Scientist: What is the target, and where does the binder sit?

Colleague: It is a Pseudomonadota protein containing a calcium/calmodulin-dependent protein kinase II association domain. The site is a mostly helical surface with a short loop, where hydrophobic side chains lie among polar and charged ones.

Scientist: The target sequence is: MRYLTLIPFACALLASNVHAATSEPCHAASEKEIAGLFDRWNASLQTGNPAKVVANYASKSVLLPTLSNKPRLTADEKADYFVHFLEGKPVGSIDSRSIEVDCNSAVDAGLYTFKFADGKQVKARYTFTYKWSKGQWLITSHHSSAMPEKG

Our starting minibinder, 88 residues long, is: QSPFQQFLQLLRQAGRNPTFDQFRRVVQTFLRRQGRRIDDSPENRRLLMLMLYKYNKETNEGSEQKEHIFELFQEFLRQLREQRQRNQ

A model of the two together, with the target as the first chain:
């Protein structure tokens, strides 16, 4: 009885305290929760407000948009892109999707289509990466590229 | 009451994070009271969206200093006049 209570148990308690000081606890997310992040981003487009769209992005994040050679690293650079994108009143829908969820990070990649107010539609390939921090999921990277094949 | 104070009063009624349509109606109401108007051209929509972004940036950063909002208001009026001159 004395051998079990004195030495191993004290070491385990010290290790537990160190872990509590060093990392964000794992947020258990479902694929449904991650899929909802596109819905949040798409709903922000419906506001027409660039600040609400940019709010989906982490402060340290990159947007690689389909129609510009310039990566958008800052909030102002992202807003500058969305001012033009929002002009057409885009509404997005997911055509196909693959989601991977890890502790406090996720990837959502696939194909989406935007329908614009003038009736035009644009299909693109996308990747969103996300990080959970301080009670929310934010986009850490967003890549959107044109469909390369004609048909 | 100055034109800026009238604009600020209308803008506060629209709320802290207005939609584009809410913000556009504020600007249209303000301009109409000044005997002016703004059409729905692509250039004017982009101008209004950029103004809305800058306004929300000031309010979301906790800065509601009238001086910063006044500078945005003056820049907006300047850009609107320049676009009208280019379109004539």
């Amino acid at each position: 009885m004395r051998y079990l209570t004195l030495i191993p148990f004290a070491c385990a308690l010290l290790a537990s305290n160190v872990h509590a000081a060093t990392s964000e606890p794992c947020h258990a997310a479902s694929e449904k929760e991650i899929a909802g992040l596109f819905d949040r981003w798409n709903a922000s487009l419906q506001t027409g407000n660039p600040a609400k769209v940019v709010a989906n992005y982490a402060s340290k994040s990159v947007l690689l948009p389909t129609l510009s050679n310039k990566p958008r690293l800052t909030a102002d650079e992202k807003a500058d892109y969305f001012v033009h994108f929002l002009e057409g009143k885009p509404v997005g829908s997911i055509d196909s999707r693959s989601i991977e969820v890890d502790c406090n990070s996720a990837v959502d990649a696939g194909l989406y289509t935007f329908k614009f107010a003038d009736g035009k539609q644009v299909k693109a390939r996308y990747t969103f990466t996300y990080k959970w921090s301080k009670g929310q999921w934010l986009i850490t990277s967003h890549h959107s590229s044109a469909m390369p094949e004609k048909g | 009451q100055s034109p800026f104070q009238q604009f600020l009063q209308l803008l506060r009624q629209a709320g802290r994070n207005p939609t584009f349509d809410q913000f556009r109606r504020v600007v249209q109401t303000f301009l109409r009271r000044q005997g002016r108007r703004i059409d729905d051209s692509p250039e004017n929509r982009r101008l209004l969206m950029l103004m809305l972004y800058k306004y929300n940036k000031e309010t979301n950063e906790g800065s509601e200093q009238k001086e910063h909002i006044f500078e945005l208001f003056q820049e907006f009026l300047r850009q609107l006049r320049e676009q009208r001159q280019r379109n004539q």

How do they meet?

Colleague: Every structure and binding outcome here is computed, and none is measured. Binder residues 17 to 20 run along target Thr47, Gly48, Asn49 and Lys52, largely through backbone hydrogen bonds. On the binder's third helix, Met49 and Tyr53 cover a patch around target Pro50, while Arg46 and Lys57 pair with target Glu87 and Asp76, respectively. All swaps are made in the best binder so far, the incumbent.

Scientist: What happens with p.Asn17Asp, p.Met49Leu and p.Glu61Asp?

Colleague: That design ranks far worse, so the start stays. Binder Asn17 has a backbone hydrogen bond to target Lys52, Met49 rests on target Pro50, Val83 and Leu86, and binder Glu61 makes no lasting contact. The variant has no reliable placement. Branched leucine may fit the patch poorly, but its effect isn't isolated.

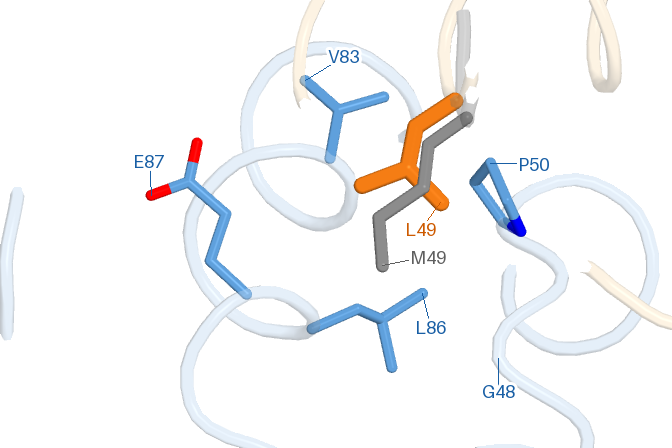
Binder p.Met49Leu is shown with the old side chain gray, the new one orange, and target residues including Pro50, Val83 and Leu86 blue. In every panel, a dashed line is a polar contact in that particular model; some don't hold up in repeat predictions, and the text doesn't count them.

Scientist: And p.Leu50Arg?

Colleague: Computed binding goes up, making this the incumbent. On the third helix, Leu50 only grazes target Val83, whereas arginine packs against it. Arginine has a long hydrocarbon stem beneath its charged tip, so the extra reach probably helps.

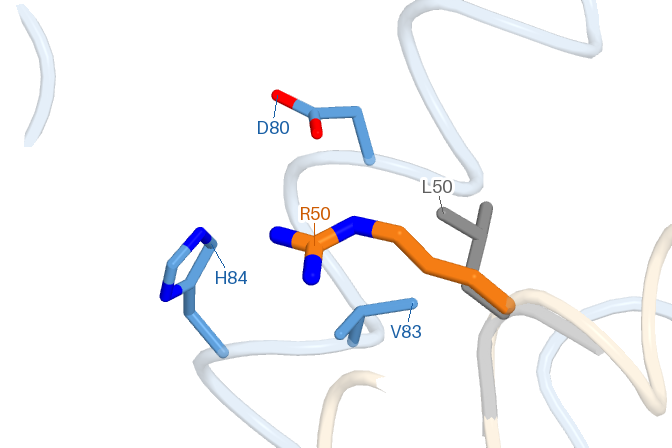
Binder p.Leu50Arg appears beside target Asp80, Val83 and His84.

Scientist: What about p.Ile38Leu, p.Arg50Leu and p.Glu82Arg?

Colleague: The design ranks lower and is dropped. Binder positions 38 and 82 stay off the target, while leucine at 50 again scarcely reaches target Val83. That reversal is the likeliest cause.

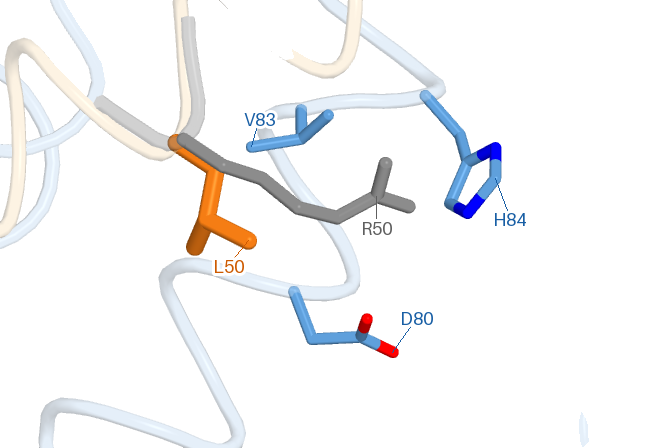
Binder p.Arg50Leu is drawn with target Asp80, Val83 and His84.

Scientist: How do p.Thr19Gln, p.Met49Phe and p.Tyr53Lys fare?

Colleague: They are expected to hurt badly, and the incumbent stands. Its Thr19 touches target Thr47, and its Met49 covers the hydrophobic patch. Its Tyr53 lies across target Pro50, Ala51, Asp76 and Ala79, hydrogen bonding to that aspartate. The variant cannot be placed confidently. Losing the broad ring could matter, though any of the swaps may contribute.

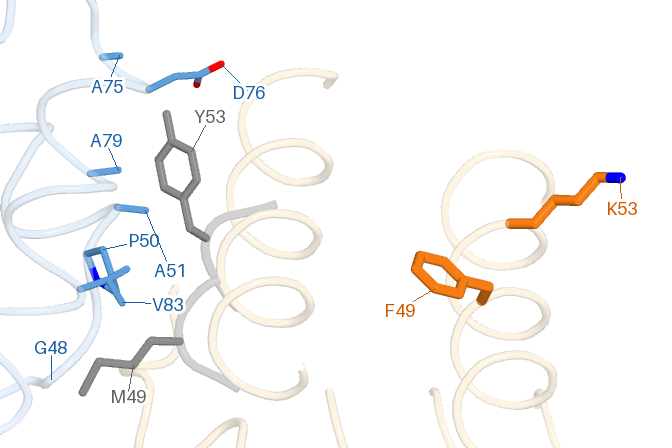
Binder p.Tyr53Lys and p.Met49Phe are overlaid on the earlier pose near target Pro50, Asp76 and Val83.

Scientist: What does p.Met49Arg do?

Colleague: This design is predicted to bind more tightly and takes over. Arginine keeps methionine's packing on target Pro50, Val83 and Leu86, adding a hydrogen bond to the target's Gly48 backbone and a salt bridge to its Glu87. Binder Arg46 loses its own bridge to that glutamate, while binder Arg45 gains packing there. Arginine seems to suit a greasy patch with polar edges.

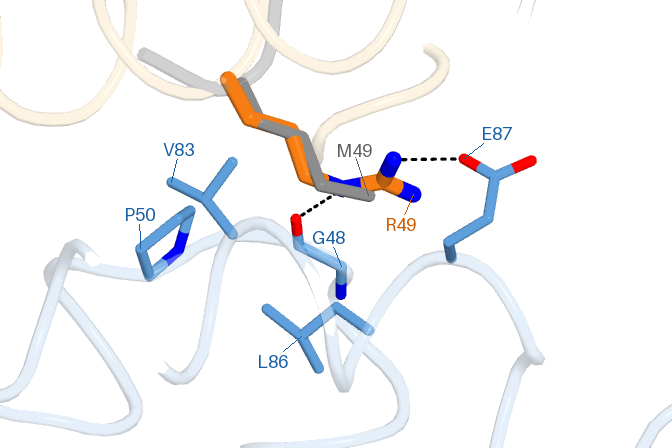
Binder p.Met49Arg sits among target Gly48, Pro50, Val83, Leu86 and Glu87.

Scientist: And p.Ser2Asp, p.Pro18Leu and p.Leu72Val?

Colleague: Computed binding falls sharply, so none is kept. Of the original binder residues, only Pro18 engages the target, through a backbone hydrogen bond to its Asn49. No convincing complex emerges afterward. Removing proline could loosen the loop, but the contacts don't identify a cause.

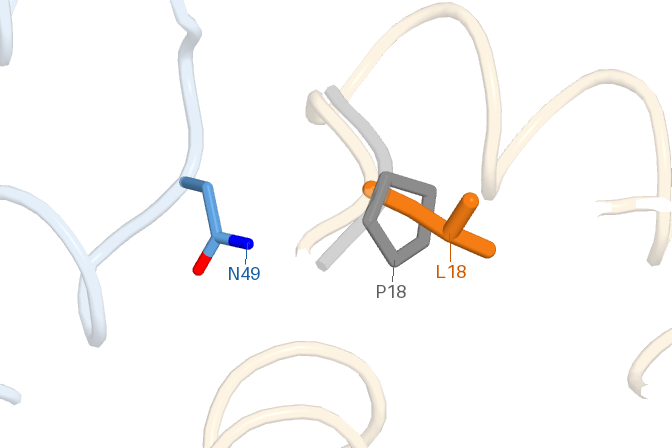
Binder p.Pro18Leu is laid onto the earlier pose beside target Asn49.

Scientist: What comes of p.Asn17Tyr, p.Arg49Met and p.Asn56Met?

Colleague: The design ranks much lower and is set aside. Binder Asn17 and Asn56 hydrogen bond to target Lys52 and Asn49 in the incumbent, but the variant's position is uncertain. Methionine cannot reproduce the polar bonds of binder Arg49 or Asn56, which may explain part of the loss.

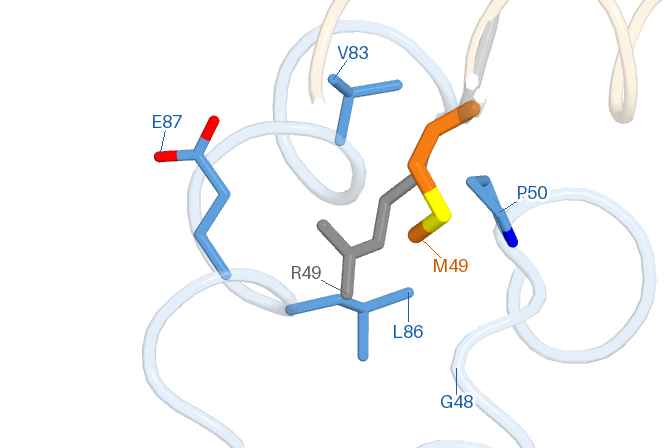
Binder p.Arg49Met is shown near target Gly48, Val83 and Glu87.

Scientist: How about p.Gln74Asp?

Colleague: It ranks about the same, so the incumbent remains. Neither side chain at this spot on the binder's fourth helix holds a target contact.

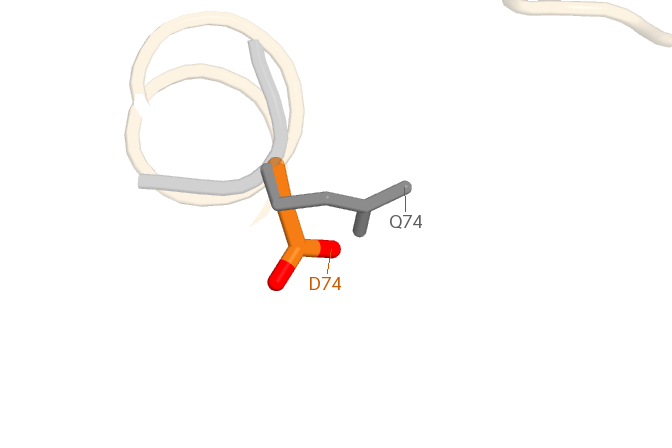
Binder p.Gln74Asp is shown with no target residue close enough to draw.

Scientist: And p.Glu82Arg by itself?

Colleague: Computed binding is essentially unchanged, and the swap isn't kept. Neither residue engages the target. This suggests it contributed little to the earlier drop alongside p.Arg50Leu.

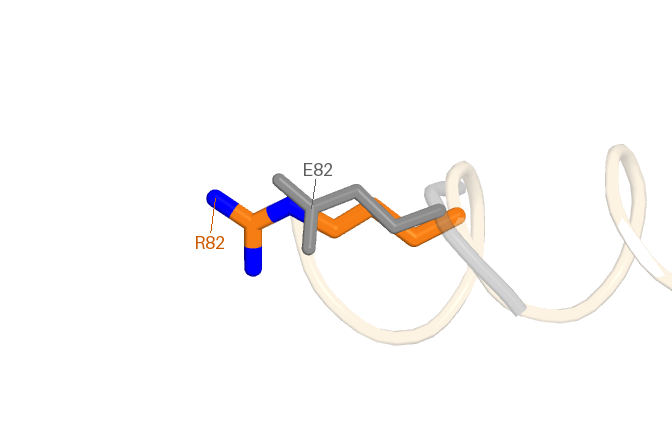
Binder p.Glu82Arg appears without any target residue in drawing range.

Scientist: What about p.Pro18Val, p.Arg45Tyr and p.Arg46Ser?

Colleague: That design is predicted to bind far more weakly and is discarded. In the incumbent, Pro18 bonds to target Asn49, Arg45 forms a salt bridge with target Glu87, and Arg46 leans on target Val83 and His84. The variant lacks a dependable pose. Removing both positive charges near the glutamate may be costly, although the loop changes too.

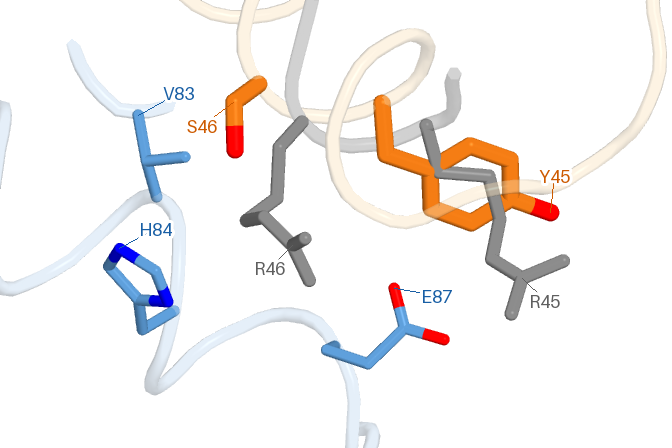
Binder p.Arg46Ser and p.Arg45Tyr are superimposed on the earlier pose by target Val83, His84 and Glu87.

Scientist: What does p.Arg45Gly do alone?

Colleague: The rank hardly moves, and the incumbent keeps Arg45. Glycine gives up the packing and salt bridge with target Glu87, but binder Arg46 picks up both. The neighboring arginine apparently compensates.

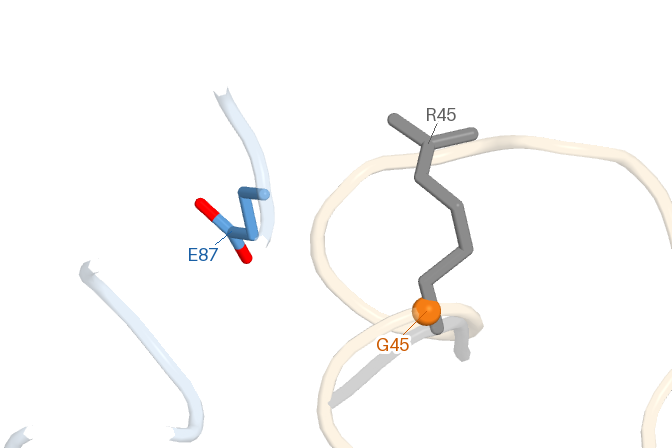
Binder p.Arg45Gly is drawn next to target Glu87.

Scientist: And p.Phe20Leu, p.Arg45Lys and p.Arg49Phe?

Colleague: Together they rank far worse and go no further. Binder Phe20 shares a backbone hydrogen bond with target Thr47 and rests on target Gly48. The variant's contacts cannot be read reliably. Lysine preserves the charge at binder position 45, but phenylalanine at 49 cannot make arginine's polar bonds, one possible cause.

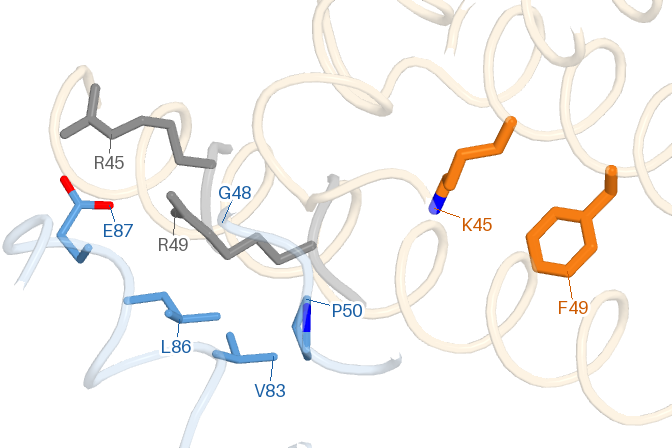
Binder p.Arg49Phe and p.Arg45Lys are overlaid on the earlier pose near target Gly48, Val83 and Glu87.

Scientist: How do p.Phe20Tyr, p.Arg49Lys and p.Arg50Gln compare?

Colleague: Computed binding goes down steeply, leaving the incumbent in place. The replaced residues contact target Thr47, Gly48 and the Val83 patch, and no trustworthy pose survives. Lysine lacks arginine's broad hydrogen-bonding tip, so charge alone may not suffice at binder position 49, but the other swaps cloud that reading.

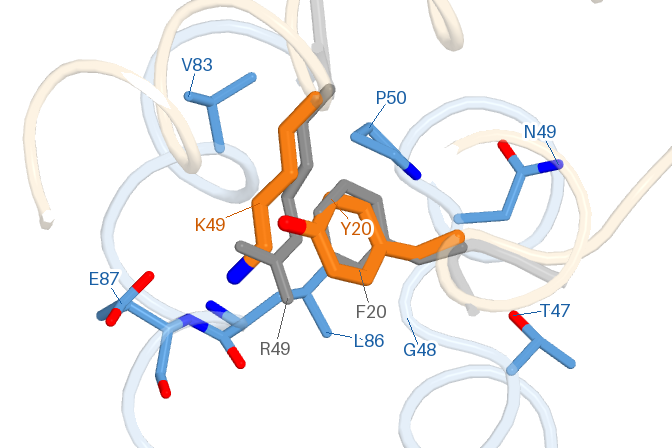
Binder p.Arg49Lys and p.Phe20Tyr are laid onto the earlier pose by target Thr47, Gly48 and Val83.

Scientist: What if p.Phe20Tyr comes with p.Arg49Ser and p.Tyr53Arg?

Colleague: The combination is expected to hurt greatly and isn't adopted. Binder Arg49 and Tyr53 both cover target Pro50, and the variant finds no clear placement. Serine is probably too short to span the patch, and arginine lacks tyrosine's ring. The effect of tyrosine at binder position 20 remains unresolved.

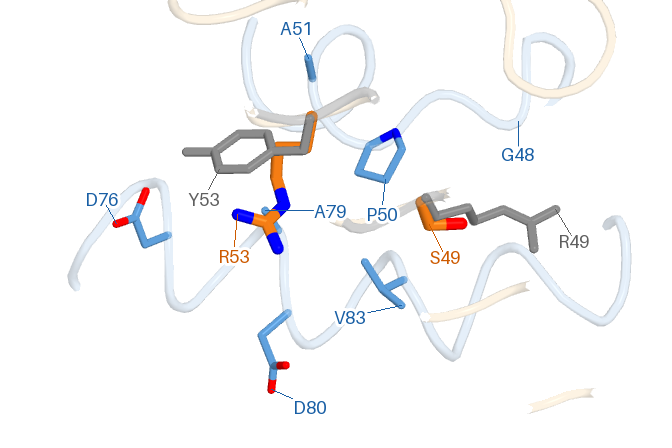
Binder p.Tyr53Arg and p.Arg49Ser are superimposed on the earlier pose near target Pro50, Asp76 and Val83.

Scientist: And p.Pro18Leu, p.Asn56Thr and p.Asn60Asp?

Colleague: This design ranks higher and becomes the incumbent. Binder Leu18 keeps the backbone bond to target Asn49, and Thr56, like asparagine, bonds to that residue and touches target Ala51. Binder Asp60 now brushes target Lys52, with which binder Asn17 gains a hydrogen bond and packing. Negative charge near the lysine may help, though no swap earns sole credit. Proline is evidently dispensable in this setting.

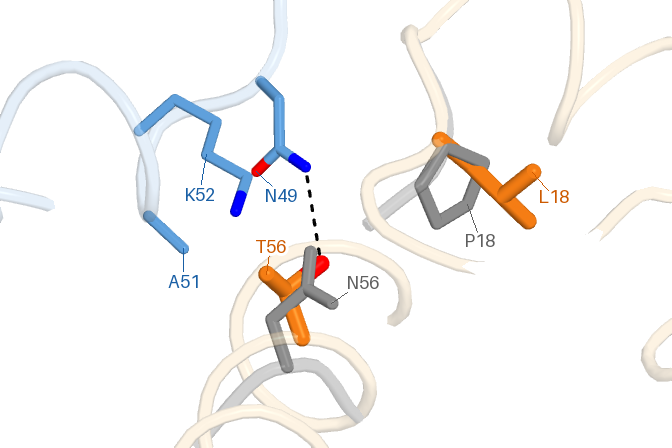
Binder p.Asn56Thr and p.Pro18Leu appear with target Asn49, Ala51 and Lys52.

Scientist: What happens with p.Thr19Ile, p.Arg45Asn and p.Tyr53Arg?

Colleague: Predicted binding is much weaker, so the incumbent holds. The old side chains meet target Thr47, Glu87 and the surface around Asp76, respectively, while the new ones have no settled pose. Every design replacing binder Tyr53 has fallen heavily, which suggests it matters, although other swaps accompany it each time.

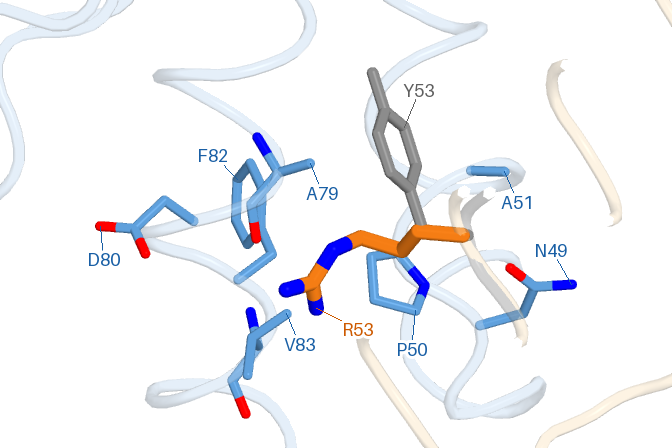
Binder p.Tyr53Arg is overlaid on the earlier pose beside target Pro50, Ala51 and Ala79.

Scientist: What does p.Glu82Arg do on this incumbent?

Colleague: It ranks about level and is left out. Binder position 82 still makes no steady target contact with either charge.

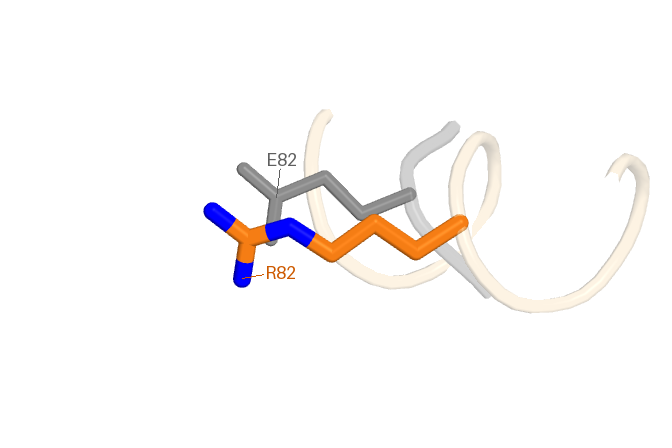
Binder p.Glu82Arg is pictured with no target residue near enough to include.

Scientist: How about p.Glu67Arg, p.Ile69Phe and p.Leu80Ile?

Colleague: They are expected to help, and all are carried forward. These fourth-helix positions have no lasting target contact before or after. Elsewhere, the salt bridge to target Asp76 passes from binder Lys57 to Lys54. The helices might settle differently, but the contacts don't explain the gain.

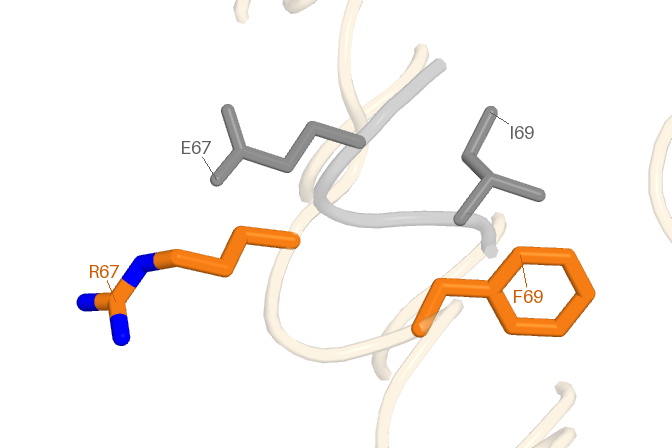
Binder p.Glu67Arg and p.Ile69Phe are shown with the old binder laid onto the new pose and no target residue in range.

Scientist: And p.Arg45Tyr, p.Arg49His and p.Thr56Gln?

Colleague: That design ranks far worse and is rejected. Binder Tyr45 loses contact with target Glu87. Binder His49 touches target Pro50 and Val83, but lacks arginine's bond to target Gly48 and packing on Leu86. Binder Gln56 still meets target Ala51 without bonding to Asn49. These losses probably add up, despite binder Lys57 regaining its bridge to target Asp76.

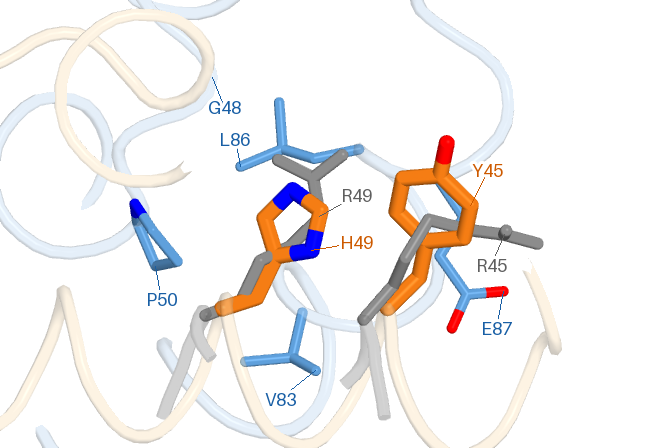
Binder p.Arg49His and p.Arg45Tyr are drawn with target Gly48, Pro50, Val83, Leu86 and Glu87.

Scientist: Which design is best overall?

Colleague: The one carrying p.Pro18Leu, p.Met49Arg, p.Leu50Arg, p.Asn56Thr, p.Asn60Asp, p.Glu67Arg, p.Ile69Phe and p.Leu80Ile. It ranks far better than the start, and its interface is predicted with confidence.

Its sequence is: QSPFQQFLQLLRQAGRNLTFDQFRRVVQTFLRRQGRRIDDSPENRRLLRRMLYKYTKETDEGSEQKRHFFELFQEFLRQIREQRQRNQ

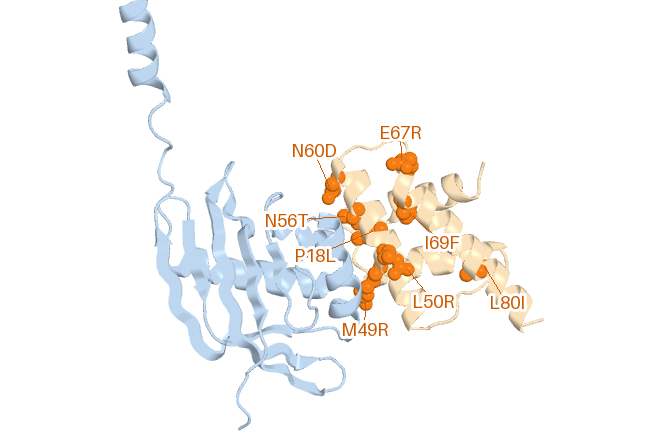
The whole final complex shows the target in pale blue and the binder in pale orange, with side chains that differ from the start as orange spheres.

Scientist: So what does this target want from a binder?

Colleague: The predictions favor a helix whose side chains combine hydrophobic packing with polar tips. Arginines at binder positions 49 and 50 have the clearest support, since each helps as a single swap. Both pack against target Val83, and the first also reaches the target's Leu86 and Gly48 backbone. Binder Tyr53 looks worth keeping, with its ring over target Pro50, Ala51 and Ala79 and hydrogen bonds to target Asp76 and the Ala75 backbone.

Around that core, the models favor binder residues 17 to 20 hydrogen bonding along target Thr47, Asn49 and Lys52, and a small polar residue at binder position 56 to meet target Asn49. They also place an arginine at binder 45 or 46 by target Glu87, and a lysine at binder 54 or 57 by target Asp76.

They argue against returning to leucine at binder position 50. Short or ring-shaped residues at 49, a positive charge in place of Tyr53, and losing the arginines at 45 and 46 together also look risky in the binder, though those warnings come only from combined swaps.